# Exploring a minibinder's interface with a DUF488 protein

The target is a DUF488 domain-containing protein from Agathobacter rectalis, or possibly one domain of it. Its binding site combines a helix bearing hydrophobic residues and lysines, several loops, and an acidic C-terminal tail with hydrophobic side chains of its own.

Target sequence: MALKEIKTGYFAKTKVYSDNGYRPYSISRITPKGCKCGEIKDLAPSWELLKGYKNGMITSGDYTSKYWQMLSSKDVEILLKEKLITLTPEEKGIVLLCYEKNPEDCHRSILASYCNQKFNMKIEEYDLQKDKNINKDEDKDEYEQIELDL

Starting minibinder, 82 residues: QKEKIKDLQIVFYIVDPDDEDYEPKIIDVKKVKVKEKEFKKEAKKIIKKTLKLLKKKYKGLTAFVVIYKDDEPYDYGIFDLN

Predicted starting complex, target first:
Amino acid sequence: MALKEIKTGYFAKTKVYSDNGYRPYSISRITPKGCKCGEIKDLAPSWELLKGYKNGMITSGDYTSKYWQMLSSKDVEILLKEKLITLTPEEKGIVLLCYEKNPEDCHRSILASYCNQKFNMKIEEYDLQKDKNINKDEDKDEYEQIELDL
Amino acid sequence: QKEKIKDLQIVFYIVDPDDEDYEPKIIDVKKVKVKEKEFKKEAKKIIKKTLKLLKKKYKGLTAFVVIYKDDEPYDYGIFDLN
Repeated sequence: MALKEIKTGYFAKTKVYSDNGYRPYSISRITPKGCKCGEIKDLAPSWELLKGYKNGMITSGDYTSKYWQMLSSKDVEILLKEKLITLTPEEKGIVLLCYEKNPEDCHRSILASYCNQKFNMKIEEYDLQKDKNINKDEDKDEYEQIELDL
Repeated sequence: QKEKIKDLQIVFYIVDPDDEDYEPKIIDVKKVKVKEKEFKKEAKKIIKKTLKLLKKKYKGLTAFVVIYKDDEPYDYGIFDLN
């Protein structure tokens, strides 16, 4: 039986993931306009939680705790497996997307840890370096988070 | 080094965080070409100016703002419109 994979990634690389056999799904409250991806909005943090974290009103530890608690109230395993069963034989898996380039800056890394701990899954960030021979020059762009505390 | 020009796009959504049935609505899109070294400064400038106008029209709601760099989603922000 071919095992289907679950990866995490970010919206700017959606085409890379889909071209390499991973069907993209947004786990953010708002999927960016023009993103060619599906959505699993039940896995997105609530508006209250996202706003509190993004605006610096709660710590990263509080965010992690509260997002973990949110996941425990949902059937996360079923939500993910429902997407896996829709994949074609040629598709390798799915990729779960947020905005932030660094997975530690958003909820996707917390979701991966939750699933790996609770369901013994092997969810990891998509390794863009495996494609180094194909897409090396784009990896040189420095992501600089824009400080939007207006 | 040559001065690189980047496409800056900013999409403004209105949301009501207290109403899960409120469908996010795009209410403005700004597009400009900027020097890469000015990208963050120009994005902040456009957002600040636009939010001032949105606060008058959409008081009490929330703006979700998505920033694109060269047509790729780059960053986002969330702003109460009080």

All structures and changes in binding described here are predicted, not measured. Each candidate is compared with the parent sequence, meaning the best design so far, and all replacements are in the binder.

## E20D+E36Q

Q: Would E20D+E36Q help or hurt the interaction with the target?

A: Neither, really, by prediction, so the parent sequence stays. In a binder loop, Glu20 forms a salt bridge with target Arg29. The shorter Asp20 instead rests against that arginine and hydrogen-bonds to it through the backbone, perhaps an even trade. Helix position 36 makes no lasting contact either way.

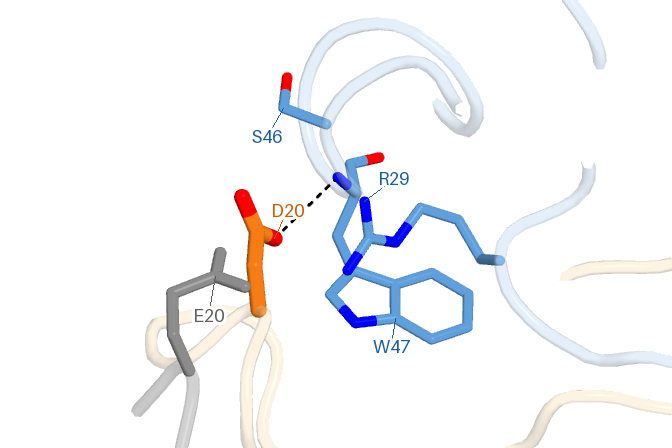
E20D, with the old side chain gray, the new one orange, and target Arg29, Ser46 and Trp47 blue. Throughout, dashed lines are the polar contacts of just the one model drawn; some don't hold up in repeat predictions, and the text doesn't count them.

## T62A+F79Y

Q: Is T62A+F79Y harmful or helpful?

A: Neither, apparently: predicted binding is similar, and the pair is dropped. On strand 4, Tyr79 lies against target Leu148 and Leu150 as Phe79 does, suggesting that either ring serves. Position 62 on strand 3 has no stable target contact before or after.

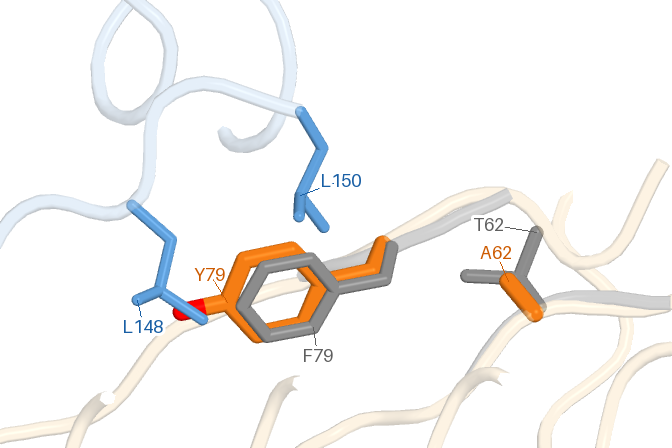
F79Y and T62A, with target Leu148 and Leu150.

## Y13L+Y76D

Q: For binding to the target, is Y13L+Y76D an upgrade or a downgrade?

A: A predicted downgrade, so it is not kept. On strand 1, Tyr13 touches target Ile30 and hydrogen-bonds to the Lys33 backbone; Leu13 does neither. On strand 4, Asp76 gains a salt bridge with target Lys54 but leaves Leu50, and puts negative charge beside Glu100, the tyrosine's hydrogen-bond partner. Either replacement could be responsible.

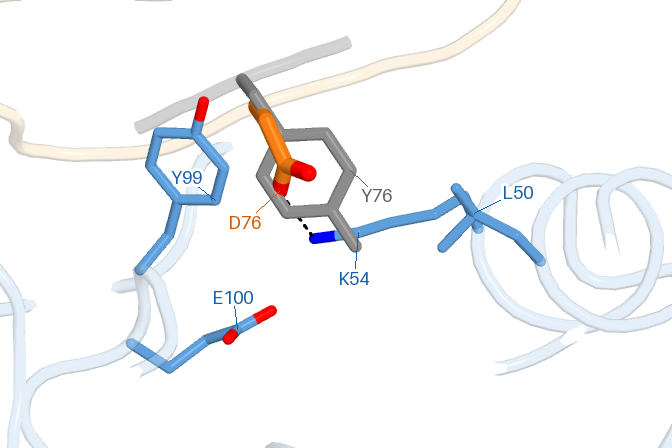
Y76D, with target Leu50, Lys54, Tyr99 and Glu100.

## V15P+E20D

Q: Can I order V15P+E20D without worrying about losing binding?

A: No, predicted binding drops sharply, and the parent sequence stands. Pro15 keeps valine's contact with target Trp47 and adds Ile30, while Asp20 here loses target Arg29. Proline lacks a backbone NH and may disturb strand 1, though this pair cannot establish that.

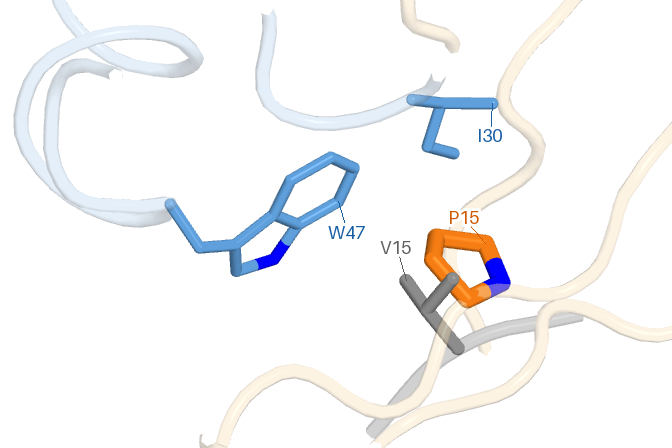
V15P, with target Ile30 and Trp47.

## F64L+E72Q

Q: In short, what is the expected effect of F64L+E72Q?

A: It is expected to diminish binding greatly and is set aside. Phe64 on strand 3 nestles among target Ile30, Trp47 and Tyr99, whereas Leu64 reaches only Ile30. Leucine may underfill this aromatic patch, although the strand 4 replacement at position 72 also loosens contact with target Ala12.

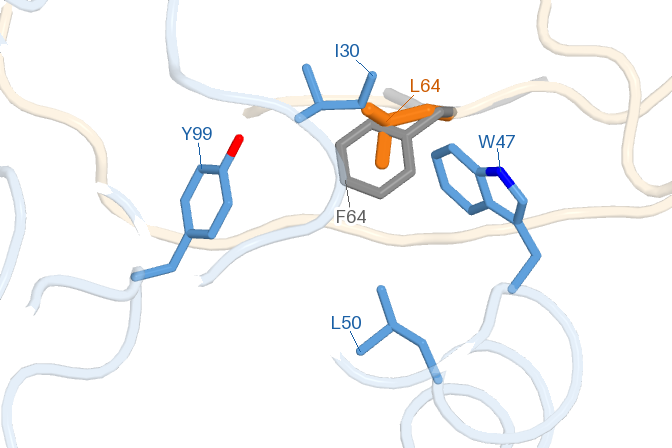
F64L, with target Ile30, Trp47, Leu50 and Tyr99.

## K40T+I78V

Q: How is K40T+I78V expected to bind relative to the parent sequence?

A: Comparably, by prediction, so neither replacement is adopted. On strand 4, Val78 preserves isoleucine's contacts with target Leu50 and Lys51. In the helix, Thr40 keeps target Ile146 but gives up lysine's contacts with Glu144 and the Gln145 backbone, which seem dispensable.

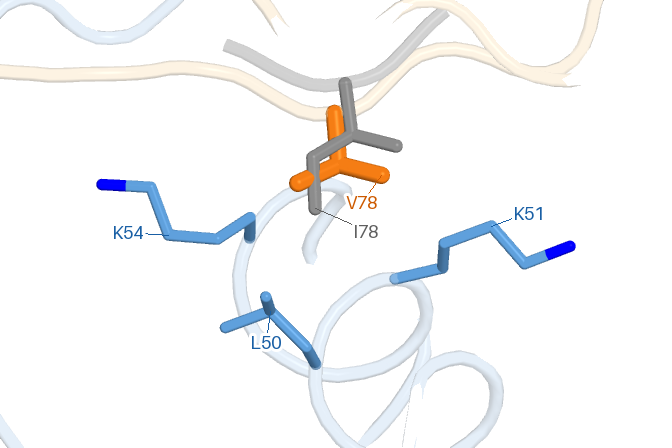
I78V, with target Leu50, Lys51 and Lys54.

## I26L+Y76L

Q: Would I26L+Y76L help or hurt the interaction?

A: Hurt, and badly, in the prediction; the pair is discarded. Leu76 still meets target Lys54 and Tyr99, but loses Leu50 and the hydrogen bonds to Lys54 and Glu100. Position 26 on strand 2 only grazes target Lys33 with either residue, so the visible losses lie mainly elsewhere.

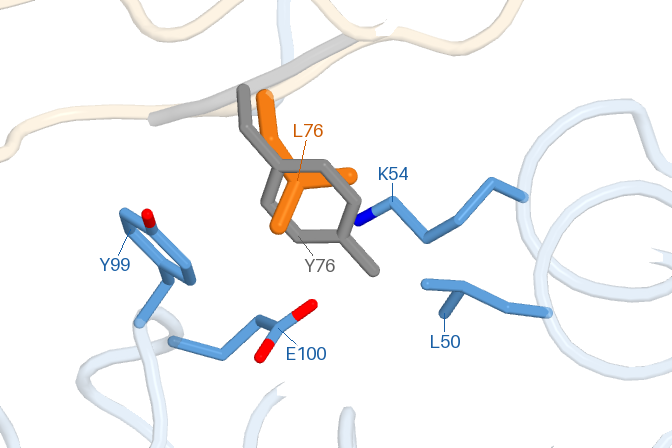
Y76L, with target Leu50, Lys54, Tyr99 and Glu100.

## P17A+D75E

Q: Is P17A+D75E harmful or helpful?

A: Helpful, the prediction suggests, and both replacements enter the parent sequence. Loop residue Ala17 touches target Trp47, as proline does. On strand 4, Glu75 keeps the salt bridge with target Lys54 and trades contacts with Gln145 and the Ile146 backbone for a hydrogen bond to Tyr143. Longer reach, a more flexible loop, or both may help.

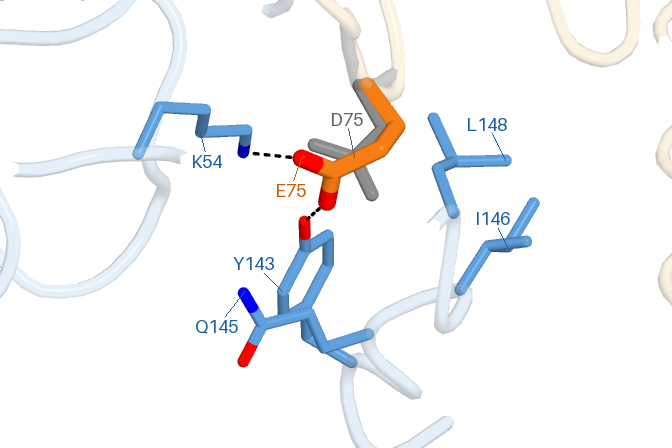
D75E, with target Lys54, Tyr143, Gln145, Ile146 and Leu148.

## E20T+P73V

Q: Is E20T+P73V an upgrade or a downgrade?

A: Neither; it is a predicted sideways move and is not retained. Val73 on strand 4 covers target Phe11, Pro32 and Tyr99, like proline. Thr20 gives up the salt bridge with target Arg29, which therefore seems inessential.

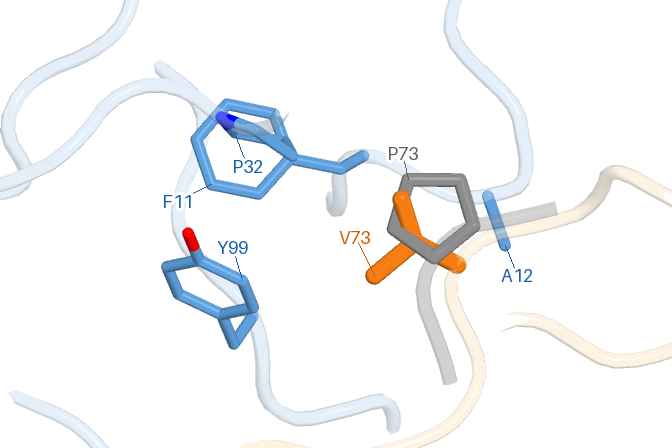
P73V, with target Phe11, Ala12, Pro32 and Tyr99.

## E20D+Y74K

Q: Can I order E20D+Y74K without worrying about losing binding?

A: Yes, binding is predicted to improve, and this becomes the parent sequence. On strand 4, Lys74 keeps tyrosine's contact with target Tyr143, loses Ile146 and the Glu144 backbone, and forms a salt bridge with Asp141. Positive charge plausibly suits the acidic tail.

Asp20 trades its predecessor's salt bridge for contact with target Arg29 and Ser46, plus hydrogen bonds to Arg29 and the Trp47 backbone, so it may contribute too. Binder Glu75 meanwhile loses its bridge to target Lys54.

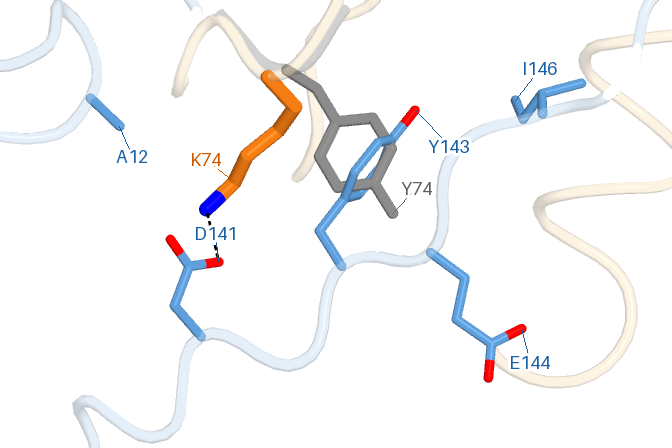
Y74K, with target Asp141, Tyr143, Glu144 and Ile146.

## D20N+F64Y

Q: Briefly, what is the expected effect of D20N+F64Y?

A: It is expected to diminish binding, so the parent sequence stays. Tyr64 keeps target Ile30 and Trp47 but exchanges Tyr99 for Leu50, and the binder shifts on the target. The added hydroxyl may fit poorly, but Asn20 also loses the backbone hydrogen bond to target Arg29.

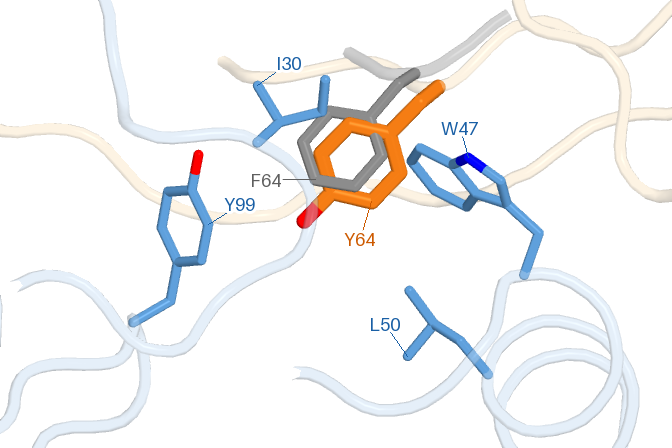
F64Y, with target Ile30, Trp47, Leu50 and Tyr99.

## Y13F+A17P

Q: How should Y13F+A17P bind relative to the parent sequence?

A: Less well, by prediction, and it is left behind. Phe13 still touches target Ile30 but has no hydroxyl for the Lys33 backbone. Ala17 sits against target Trp47 and Lys51, which proline only brushes. Both losses could matter.

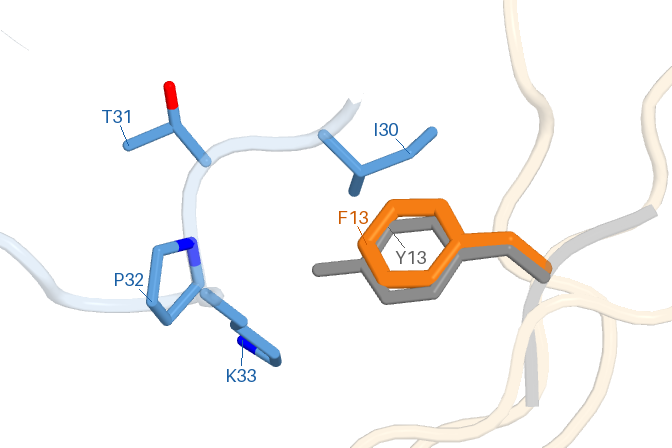
Y13F, with target Ile30, Thr31, Pro32 and Lys33.

## E75D+Y76L

Q: Would E75D+Y76L help or hurt the interaction?

A: Hurt, by a large predicted margin, so neither is kept. Asp75 holds target Ile146 but loses Tyr143 and Gln145. Leu76 again loses target Leu50 and the backbone hydrogen bond to Lys54. Both Leu76 candidates fare very poorly, hinting that leucine cannot stand in for tyrosine, though neither tests it alone.

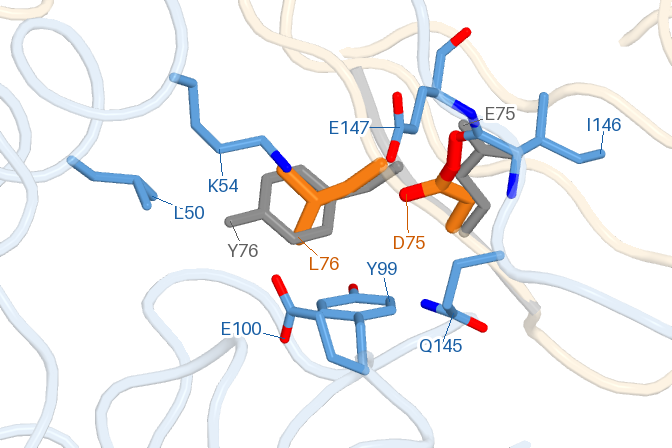
E75D and Y76L, with target Leu50, Lys54, Tyr99, Gln145 and Ile146.

## V11L+I78A

Q: Is V11L+I78A harmful or helpful?

A: Very harmful, as modelled, and it is rejected. Ile78 spans Leu50, Lys51 and Lys54 on the target helix, whereas Ala78 reaches only Lys51. Alanine may be too small where valine earlier suffices. On strand 1, Leu11 presses closer to target Lys33 than Val11, and its share is unknown.

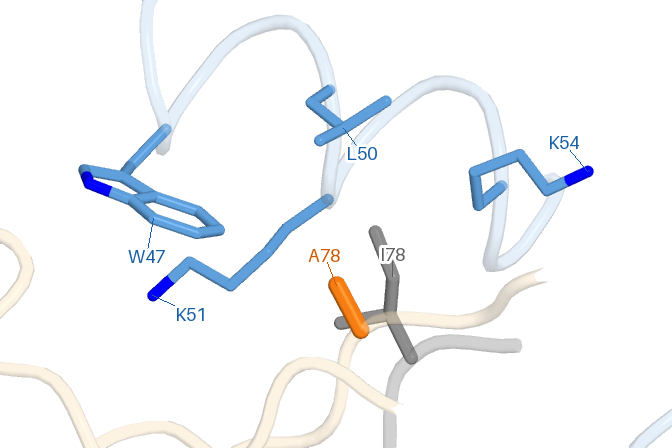
I78A, with target Trp47, Leu50, Lys51 and Lys54.

## I67V+K74Y

Q: Is I67V+K74Y an upgrade or a downgrade?

A: A computed downgrade, leaving the parent sequence unchanged. Restoring Tyr74 preserves contact with target Tyr143 but removes the Asp141 salt bridge, consistent with a useful charge pair. Position 67 on strand 3 only skims the target's tail with either residue.

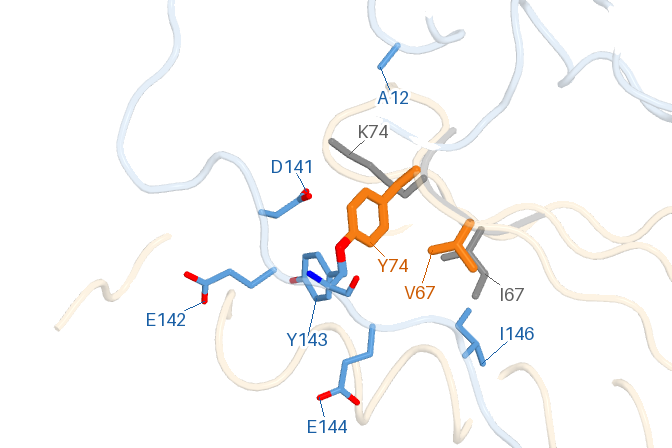
K74Y and I67V, with target Asp141, Tyr143 and Ile146.

## A17P+K74Y

Q: Can I order A17P+K74Y without worrying about losing binding?

A: No, binding is expected to drop, so Ala17 and Lys74 remain. Tyr74 regains target Ile146 and the Glu144 backbone but forfeits Asp141, while Pro17 draws away from target Trp47 and Lys51. The recovered contacts apparently do not offset these losses.

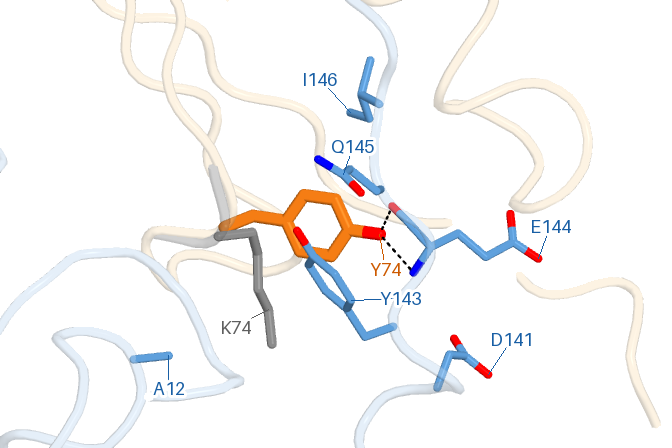
K74Y, with target Asp141, Tyr143, Glu144 and Ile146.

## D16I+F64Q

Q: What effect on binding is expected from D16I+F64Q?

A: A large decrease is expected, and the pair is dropped. Gln64 still touches target Ile30 and Trp47, but hydrogen-bonds to Tyr99 instead of lying against it. A polar amide may substitute poorly for a hydrophobic ring. Loop position 16 hardly meets target Trp47 in either form.

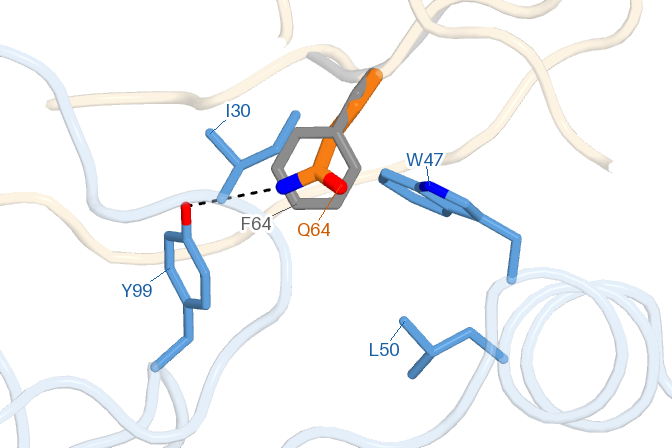
F64Q, with target Ile30, Trp47, Leu50 and Tyr99.

## V11L+E72D

Q: How is V11L+E72D expected to bind relative to the parent sequence?

A: Predicted binding is impaired, so it is not adopted. Leu11 gains contact with target Lys33 and Asp72 keeps Ala12, so local contacts do not explain the result. Elsewhere, binder Tyr13 and Ile26 lose their interactions with target Lys33, and binder Ala17 leaves target Trp47.

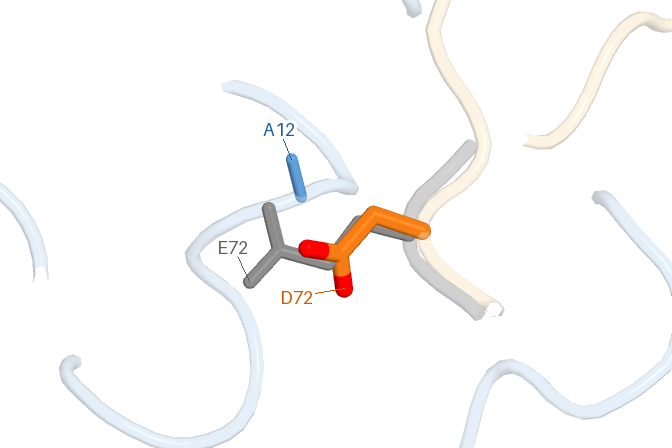
E72D, with target Ala12.

## What the predictions favor

The best design overall carries P17A+E20D+Y74K+D75E and is predicted to bind better than the start, with a confidently modelled interface.

Final sequence: QKEKIKDLQIVFYIVDADDDDYEPKIIDVKKVKVKEKEFKKEAKKIIKKTLKLLKKKYKGLTAFVVIYKDDEPKEYGIFDLN

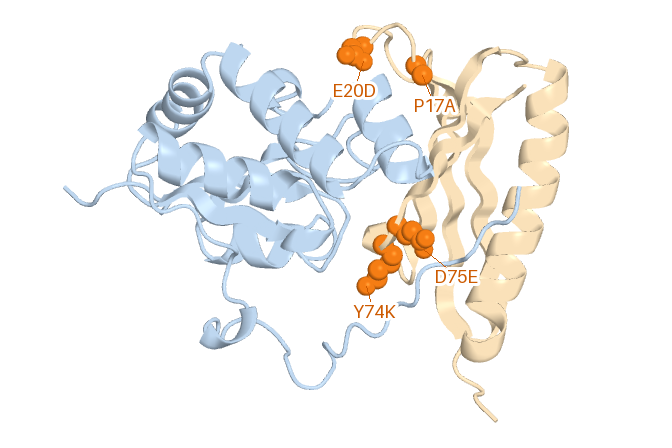
The final complex, with the target pale blue, the binder pale orange, and side chains that differ from the start as orange spheres.

Because every candidate pairs two replacements, individual preferences are inferences. At the hydrophobic centre, the predictions favor binder Phe64 among target Ile30, Trp47 and Tyr99, with binder Tyr76 and a branched hydrophobic residue at 78 against the target helix. On strand 1, they favor keeping Val15 by target Trp47, and Tyr13, whose hydroxyl reaches the target's Lys33 backbone.

Around that centre, they favor binder Lys74 and Glu75 facing target Asp141 and Tyr143, and binder Ala17 and Asp20 beside target Trp47 and Arg29. Binder Thr40, Val73 and Tyr79 appear tolerated.

The predictions argue against leucine or more polar side chains at binder position 64, leucine or aspartate at 76, alanine at 78, proline at 15 or 17, and possibly leucine at 11. Overall, they favor keeping the aromatic centre well filled and tuning charge and reach around its edge.